Side-chain swaps in a nanobody against a YwqK family antitoxin

The target is a toxin-antitoxin system YwqK family antitoxin from an unclassified Hymenobacter.

Target sequence: MLIGLAVIVAACTATPPTGRFDRLGQRQGRHRAYYDDARTQLLTRGRYRHGQPVGRWRYYALAGELQRQERYRRHGFSDVTYYYPSGQVARRGRARVIDEPSGAHFFWLGEWQHFSPAGTLDSVQRYELGKHLSTRYLTDKRKLPER

Starting nanobody, numbered sequentially along the chain: QVQLVESGGGLVQAGGSLRLSCAASGRTFSIYAMGWFRQAPGKEREIVGAINPGHGSPYYADSVRGRVTISRDYAQNTVYLQMNSLKPEDTAVYYCAAISQEPDVRLSSLSLYDYWGQGTQVTVSS

Here is the predicted structure of the unmutated complex.
Amino acid sequence: MLIGLAVIVAACTATPPTGRFDRLGQRQGRHRAYYDDARTQLLTRGRYRHGQPVGRWRYYALAGELQRQERYRRHGFSDVTYYYPSGQVARRGRARVIDEPSGAHFFWLGEWQHFSPAGTLDSVQRYELGKHLSTRYLTDKRKLPER
Amino acid sequence: QVQLVESGGGLVQAGGSLRLSCAASGRTFSIYAMGWFRQAPGKEREIVGAINPGHGSPYYADSVRGRVTISRDYAQNTVYLQMNSLKPEDTAVYYCAAISQEPDVRLSSLSLYDYWGQGTQVTVSS
């Protein structure tokens, strides 16, 4: 029941993070973080329930375009999508966040699809506990060198 | 690719305060997890604290908990380490570091930090 439930908004001129807490001092309800003290440039929005992220979380670039979205499932699992600045999907797959004494541990798992800026599926990578296991390149007339 | 440059080190008396700065250049700084580490002579490099851009709490090592604060200025691409109530055992070279990879983010894991600054000396006299 220590301060580990607080969400820190990085702002050099000291606007403190805002949010709600439940009876145990854990994050609860809507969460927003901003690039700036005036809170005009949204960095992140989402929701907590009993200290855990729930539902859809969105992350924005400084210029305002959506960079990343997470949709949380049970037990810290999520479906994650990253976007090009154009709004086209760049990559997507599954992740998990678990609490450790050192703070939250976020990692990719399973298959991750990687797309070209034009929307073509270029490769599928596999992960276990955030570690890259393999890459399968889909056929293209210009193959990339193997890693 | 990102370069990290620390500043703000120096000599300070025990009980004093110091603010370190880490200026980042290159790619978008805002999506990286950032950390401060230190290394005293003859000792291994250790975490001081680290911060995510997302919804996680910042991490602070037990040896400094309650005495330091990490903050970021996204517009200036800068991370700060405010240190208060300094002790002689805080004497070390302090390094700024970043985790730029997306698949695995764990703030206290030294091996996940793939960009490092050159370091800035902090000396705390008794």

All structures and binding outcomes here are computed predictions, and none has been measured.

1. Problem: The starting nanobody is the first parent, meaning the best design so far. What does the swap I31T do to it? Solution: Computed binding goes down, and the parent stays. In CDR1, both I31 and the smaller, more polar T31 only graze target Q67, so the local contacts do not explain the drop. The binder moves, however, and its E102 loses a backbone hydrogen bond to target W108, which may be the cost.

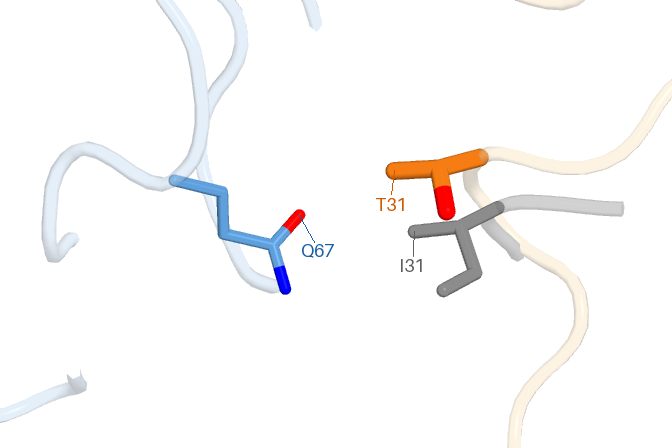
I31T beside target Q67, with the old side chain in gray, the new one in orange and the target in blue. Here and below, any dashes link polar atoms that lie close in one sampled model; the description keeps to bonds found in a majority of the models.

2. Problem: How does the parent respond to E102V+R106N, both in CDR3? Solution: The variant is expected to be a far weaker binder and is discarded. In the parent, E102 forms a salt bridge with target R91, rests against target Y82 and W108, and has a backbone hydrogen bond to the latter. Binder R106 pairs with target E100 and hydrogen-bonds to target H105. The variant cannot be placed reliably on the target. Removing both complementary charges is a likely cause, though the blame cannot be divided.

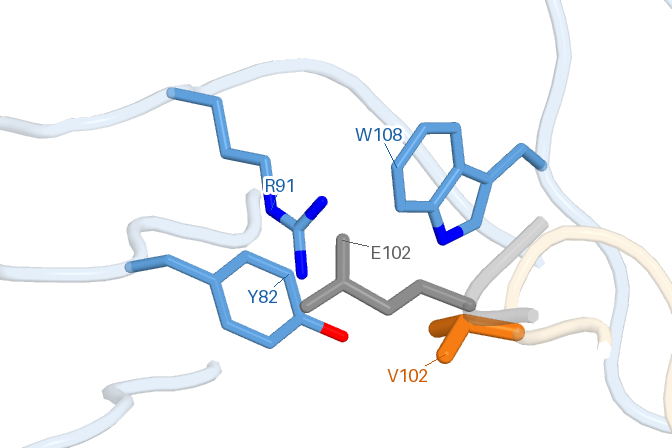
E102V with target Y82, R91 and W108.

3. Problem: What follows from S30F+Y59F, in CDR1 and CDR2? Solution: Computed binding is about the same, so the parent is kept. Binder S30 lies against target Y35, and binder Y59 against target S102, but neither phenylalanine finds a lasting partner. The binder resettles, and E102 again loses its backbone bond to target W108. Losing that bond therefore does not always bring a penalty.

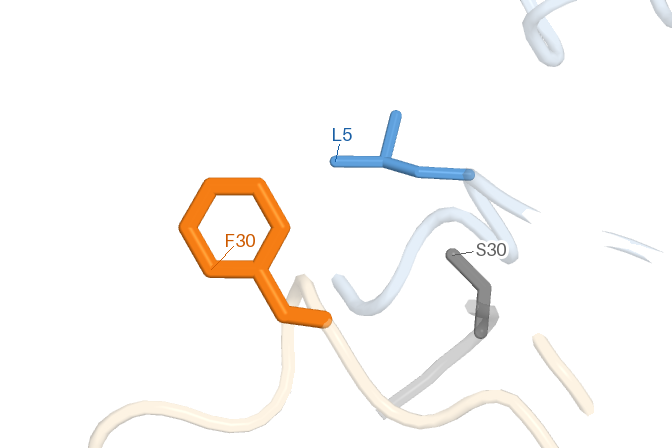
S30F near target L5, with the old binder laid onto the new pose.

4. Problem: How does G54D+E102N fare, adding an acid to CDR2 and removing one from CDR3? Solution: Computed binding falls, and neither swap is kept. Binder G54 only brushes the target, whereas D54 meets target Y59 and forms a salt bridge with target R68, but also approaches the like charge of target E70. Binder N102 still touches target W108, yet loses the backbone bond to it and the contacts with target Y82 and R91. Repulsion at 54, the losses at 102, or both could be responsible.

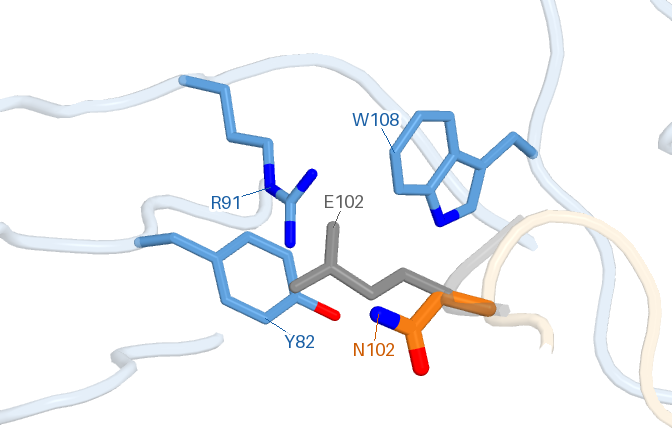
E102N among target Y82, R91 and W108.

5. Problem: What is the effect of R106V alone? Solution: A weaker binder is expected, so R106 stays. Valine still lies against target H105, but it can make neither arginine's hydrogen bond to that ring nor its salt bridge to target E100. This single swap suggests that nonpolar contact is not enough here, and that the long, positive side chain matters.

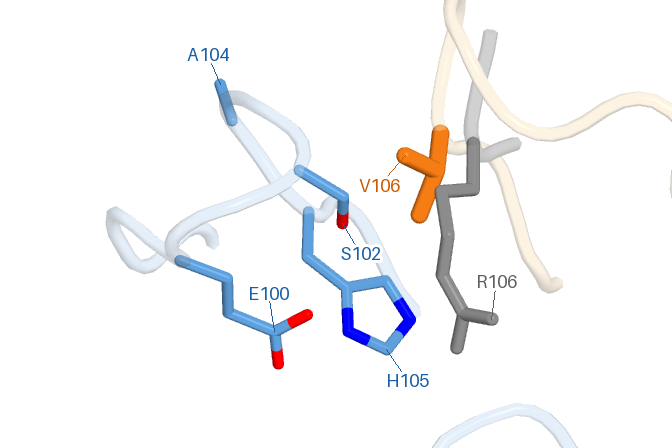
R106V with target E100, S102, A104 and H105.

6. Problem: What happens when S30R puts a positive charge in CDR1? Solution: Computed binding hardly changes, and the parent remains. The serine's contact with target Y35 disappears, and the arginine ends up near target R91, another positive residue. Since phenylalanine was also tolerated here, position 30 appears to contribute little.

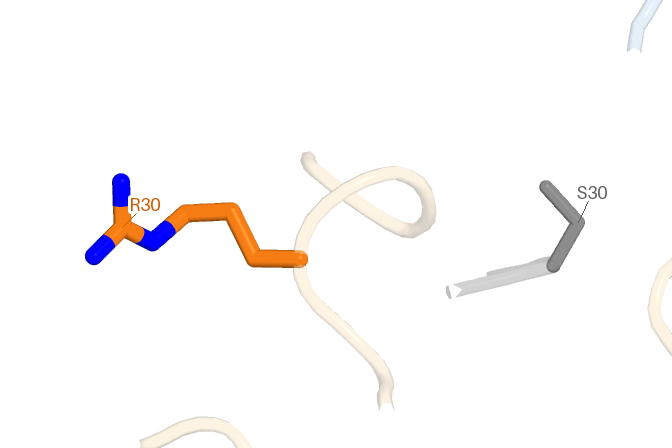
S30R with the old binder laid onto the new pose and no target residue close enough to draw.

7. Problem: How does P103A, in the middle of CDR3, compare with the parent? Solution: Computed binding goes up, and this variant becomes the parent. Alanine keeps proline's backbone-to-backbone hydrogen bond with target W108 and its contacts with target W108 and Y127, giving up the one with target G130. As the binder adjusts, its S108 settles against target S102. Removing the proline ring may let the loop fit the target strand more comfortably.

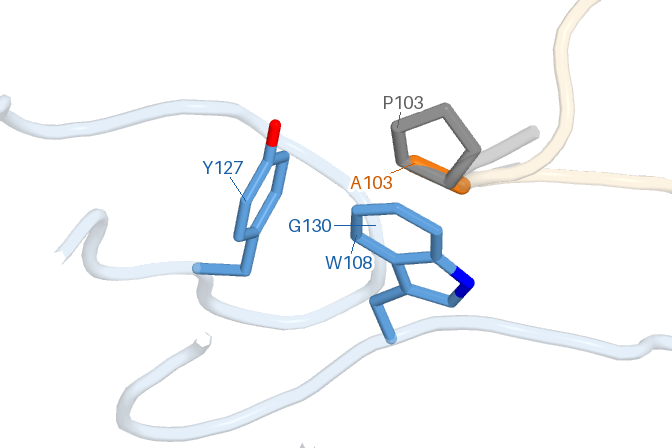
P103A beside target W108, Y127 and G130.

8. Problem: With A103 in place, what does V105I do? Solution: Computed binding holds level, and V105 is retained. Both side chains lean on target F106, and both residues hydrogen-bond to it backbone to backbone. Binder D73 moves away from the like charge of target D37, without evident benefit. Valine and isoleucine are both branched residues suited to an extended backbone, which may be why they are interchangeable here.

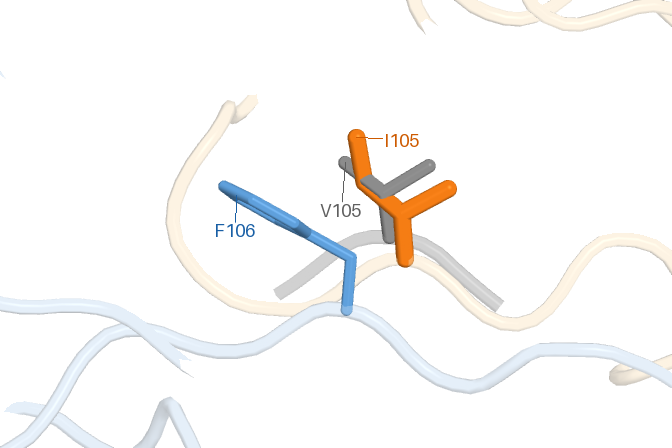
V105I next to target F106.

9. Problem: What comes of the much bulkier side chain in A103W? Solution: The variant is expected to bind about as well as the parent, which is kept. Tryptophan preserves the backbone bond to target W108 and touches the same target residues as alanine, W108 and Y127. Elsewhere, binder S30 gains contact with target Y35, and binder D73 leaves target D37. There seems to be room at 103 for a large ring, but no reward for it.

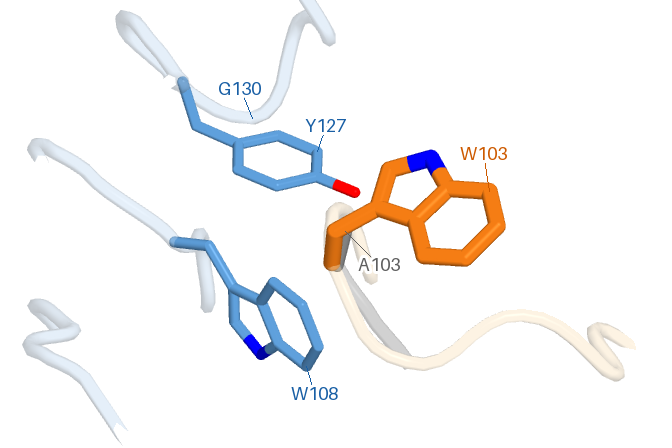
A103W with target W108, Y127 and G130.

10. Problem: How does G54F+D104N, spanning CDR2 and CDR3, turn out? Solution: It is expected to be a stronger binder, and both swaps carry forward. Where G54 only skims target Y48, W57 and Y59, F54 lies against target Y59 and R68 and makes a backbone hydrogen bond to that tyrosine. Binder N104, like D104, hydrogen-bonds to target H105 and touches target G130. The binder repositions, losing some packing at V105 and S108 and separating its D73 from target D37. Filling the space at 54 with a ring is the more visible explanation, but neither swap is tested alone.

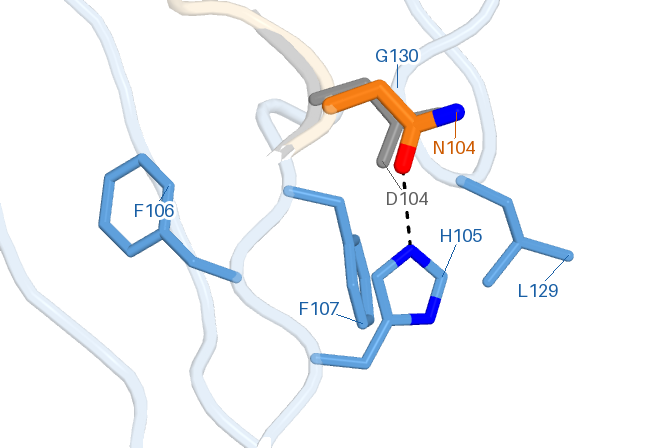
D104N among target H105, F106, F107, L129 and G130.

11. Problem: What does H55R in CDR2 do to this parent? Solution: Computed binding stays about where it was, and the swap is not adopted. H55 sits against target W57 and Y72 and hydrogen-bonds to the latter. Arginine trades that packing for a salt bridge with target E70 and hydrogen bonds to target Y59 and Y72, but comes near the positive target R68. Binder E102 also loses a hydrogen bond to target Y82. The gains and losses plausibly cancel.

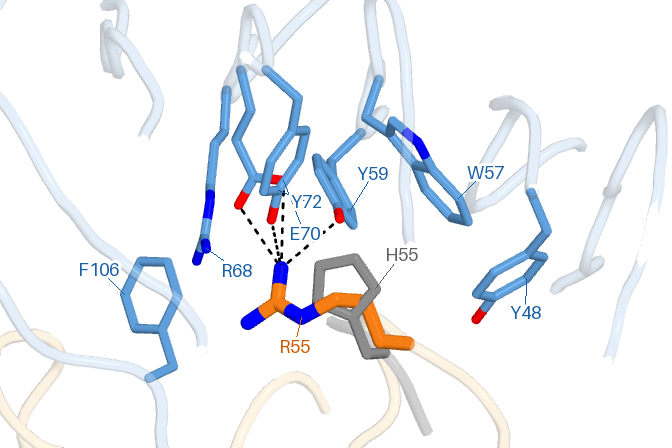
H55R surrounded by target residues including W57, Y59, R68, E70 and Y72.

12. Problem: What about the neighbouring pair P53T+H55R? Solution: Computed binding rises, making this the new parent. Binder P53 has no consistent partner, and T53 only just reaches target L43. R55 again engages target E70 and Y72, now without the close approach to target R68. Binder F54 moves from target R68 to target L43, while binder E102 gains packing against target R91 and loses its hydrogen bond to target Y82. Because H55R alone was neutral, P53T makes the difference in this pairing, perhaps by letting CDR2 place its other residues better. Whether it would help without R55 is untested.

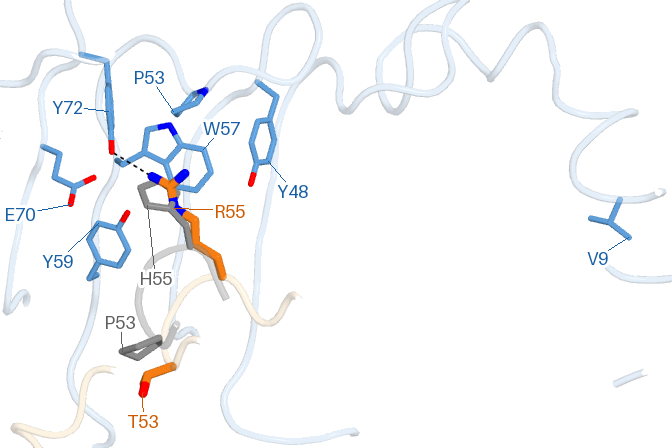
P53T+H55R with target residues including W57, Y59, E70 and Y72.

13. Problem: How does the parent take R55H+A103P, which restores two starting residues? Solution: The variant is expected to bind more weakly, so R55 and A103 stay. Histidine touches target W57 and hydrogen-bonds to target Y59, E70 and Y72, but the salt bridge is gone. Proline regains contact with target G130, while binder E102 loses its backbone bond to target W108 and its packing against target R91. Binder F54 returns from target L43 to R68. The result agrees with the earlier preference for alanine over proline, although either swap may contribute.

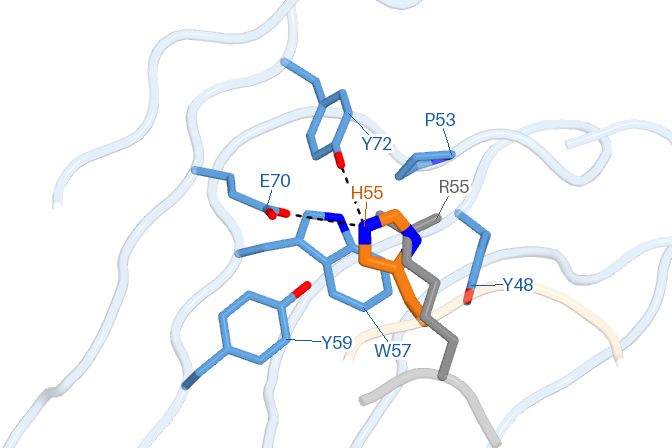
R55H with target Y48, P53, W57, Y59, E70 and Y72.

14. Problem: What is the result of Y32L+E102S, in CDR1 and CDR3? Solution: Computed binding drops sharply, and the parent stands. Binder Y32 has only glancing contact with target R68 and Y82, and L32 with the first of these. Serine at 102 keeps the backbone bond and contact with target W108, but no longer reaches target Y82 or R91. The lost salt bridge is the likeliest cause. Every variant that replaces E102 fares worse, though each also carries a second swap.

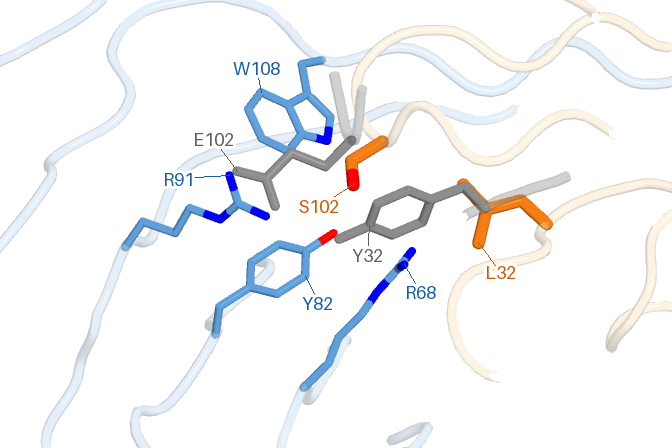
Y32L+E102S with target R68, Y82, R91 and W108.

15. Problem: What does V105I+R106K do in CDR3? Solution: Computed binding is essentially unchanged, and neither swap is taken up. I105 keeps the backbone bond to target F106 and adds packing against it. K106, like arginine, forms a salt bridge with target E100 and lies along target H105, while binder E102 loses some packing against target R91. Set beside R106V, this suggests that 106 needs reach and positive charge, which either basic residue can supply.

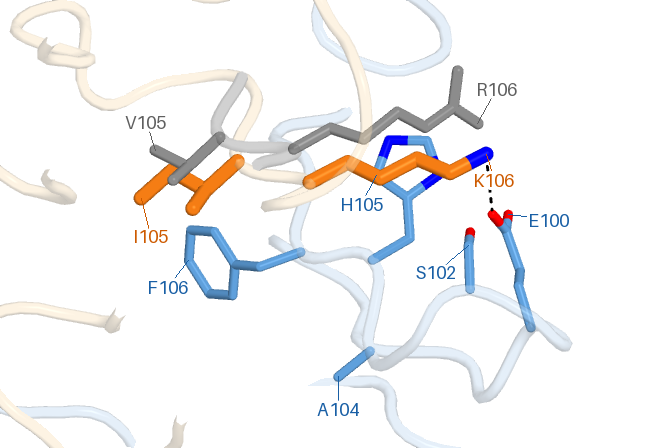
V105I+R106K beside target E100, S102, A104, H105 and F106.

16. Problem: How does S108V, further along CDR3, compare? Solution: A stronger binder is expected, and the variant becomes the parent. Binder S108 hydrogen-bonds to target S102, in a loop, whereas valine nestles against the same residue as the binder adjusts. A serine's hydrogen bond may be worth little when water can replace it, so close nonpolar contact could be the better trade.

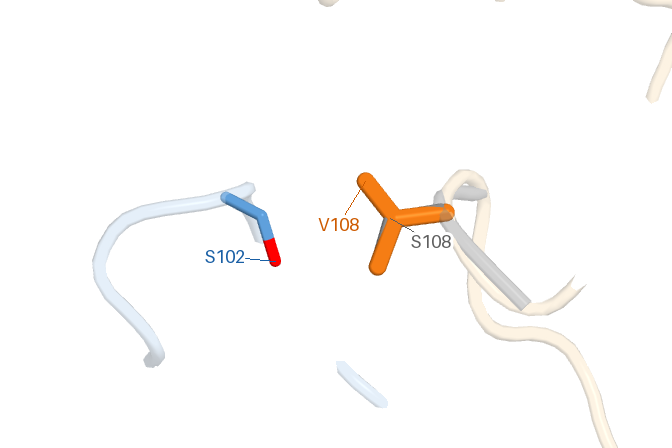
S108V next to target S102.

17. Problem: What happens with A103G? Solution: Computed binding goes down, and alanine is retained. Glycine keeps the backbone bond to target W108 but has no side chain to set against target W108 and Y127. Neighbouring E102 also loses its contact with target Y82 and its own backbone bond to target W108. Alanine's methyl group probably both supplies packing and steadies the loop.

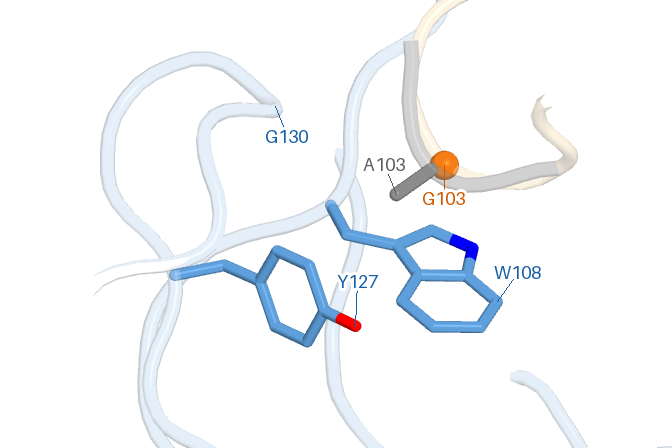
A103G with target W108, Y127 and G130.

The best design overall is variant 16, which carries P53T+G54F+H55R+P103A+D104N+S108V. It is expected to be a far stronger binder than the starting nanobody, and its interface is predicted with confidence.

Final sequence: QVQLVESGGGLVQAGGSLRLSCAASGRTFSIYAMGWFRQAPGKEREIVGAINTFRGSPYYADSVRGRVTISRDYAQNTVYLQMNSLKPEDTAVYYCAAISQEANVRLVSLSLYDYWGQGTQVTVSS

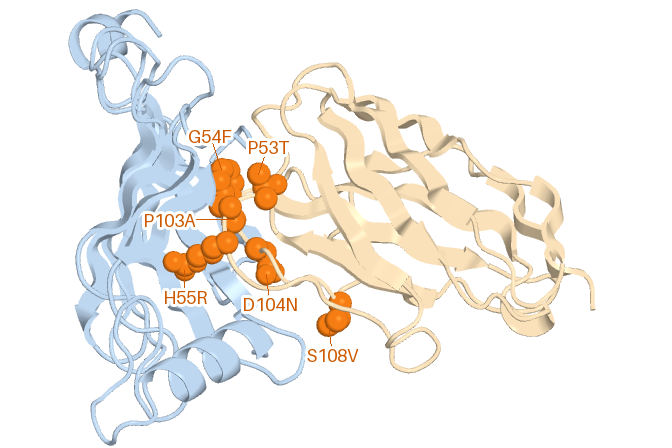
The whole final complex, with the target in pale blue, the binder in pale orange and the side chains that differ from the start as orange spheres.

The predictions favor a binder whose CDR3 runs along the target strand, with backbone hydrogen bonds from positions 103 and 105 to target W108 and F106. Charges flank this stretch: glutamate at 102 for target R91, and arginine or lysine at 106 for target E100. Alanine suffices at 103, where tryptophan adds nothing. Asparagine at 104 hydrogen-bonds to target H105, valine or isoleucine serves at 105, and valine is preferred to serine at 108.

In CDR2, the predictions favor threonine at 53, phenylalanine at 54 against target L43 and Y59, and arginine at 55 reaching target E70 and Y72, best read as a combination. Framework Y74 also rests on target Y35 and L43, but is never varied. The changes to avoid are removing the charge at 102 or 106, placing proline or glycine at 103, and putting threonine at 31.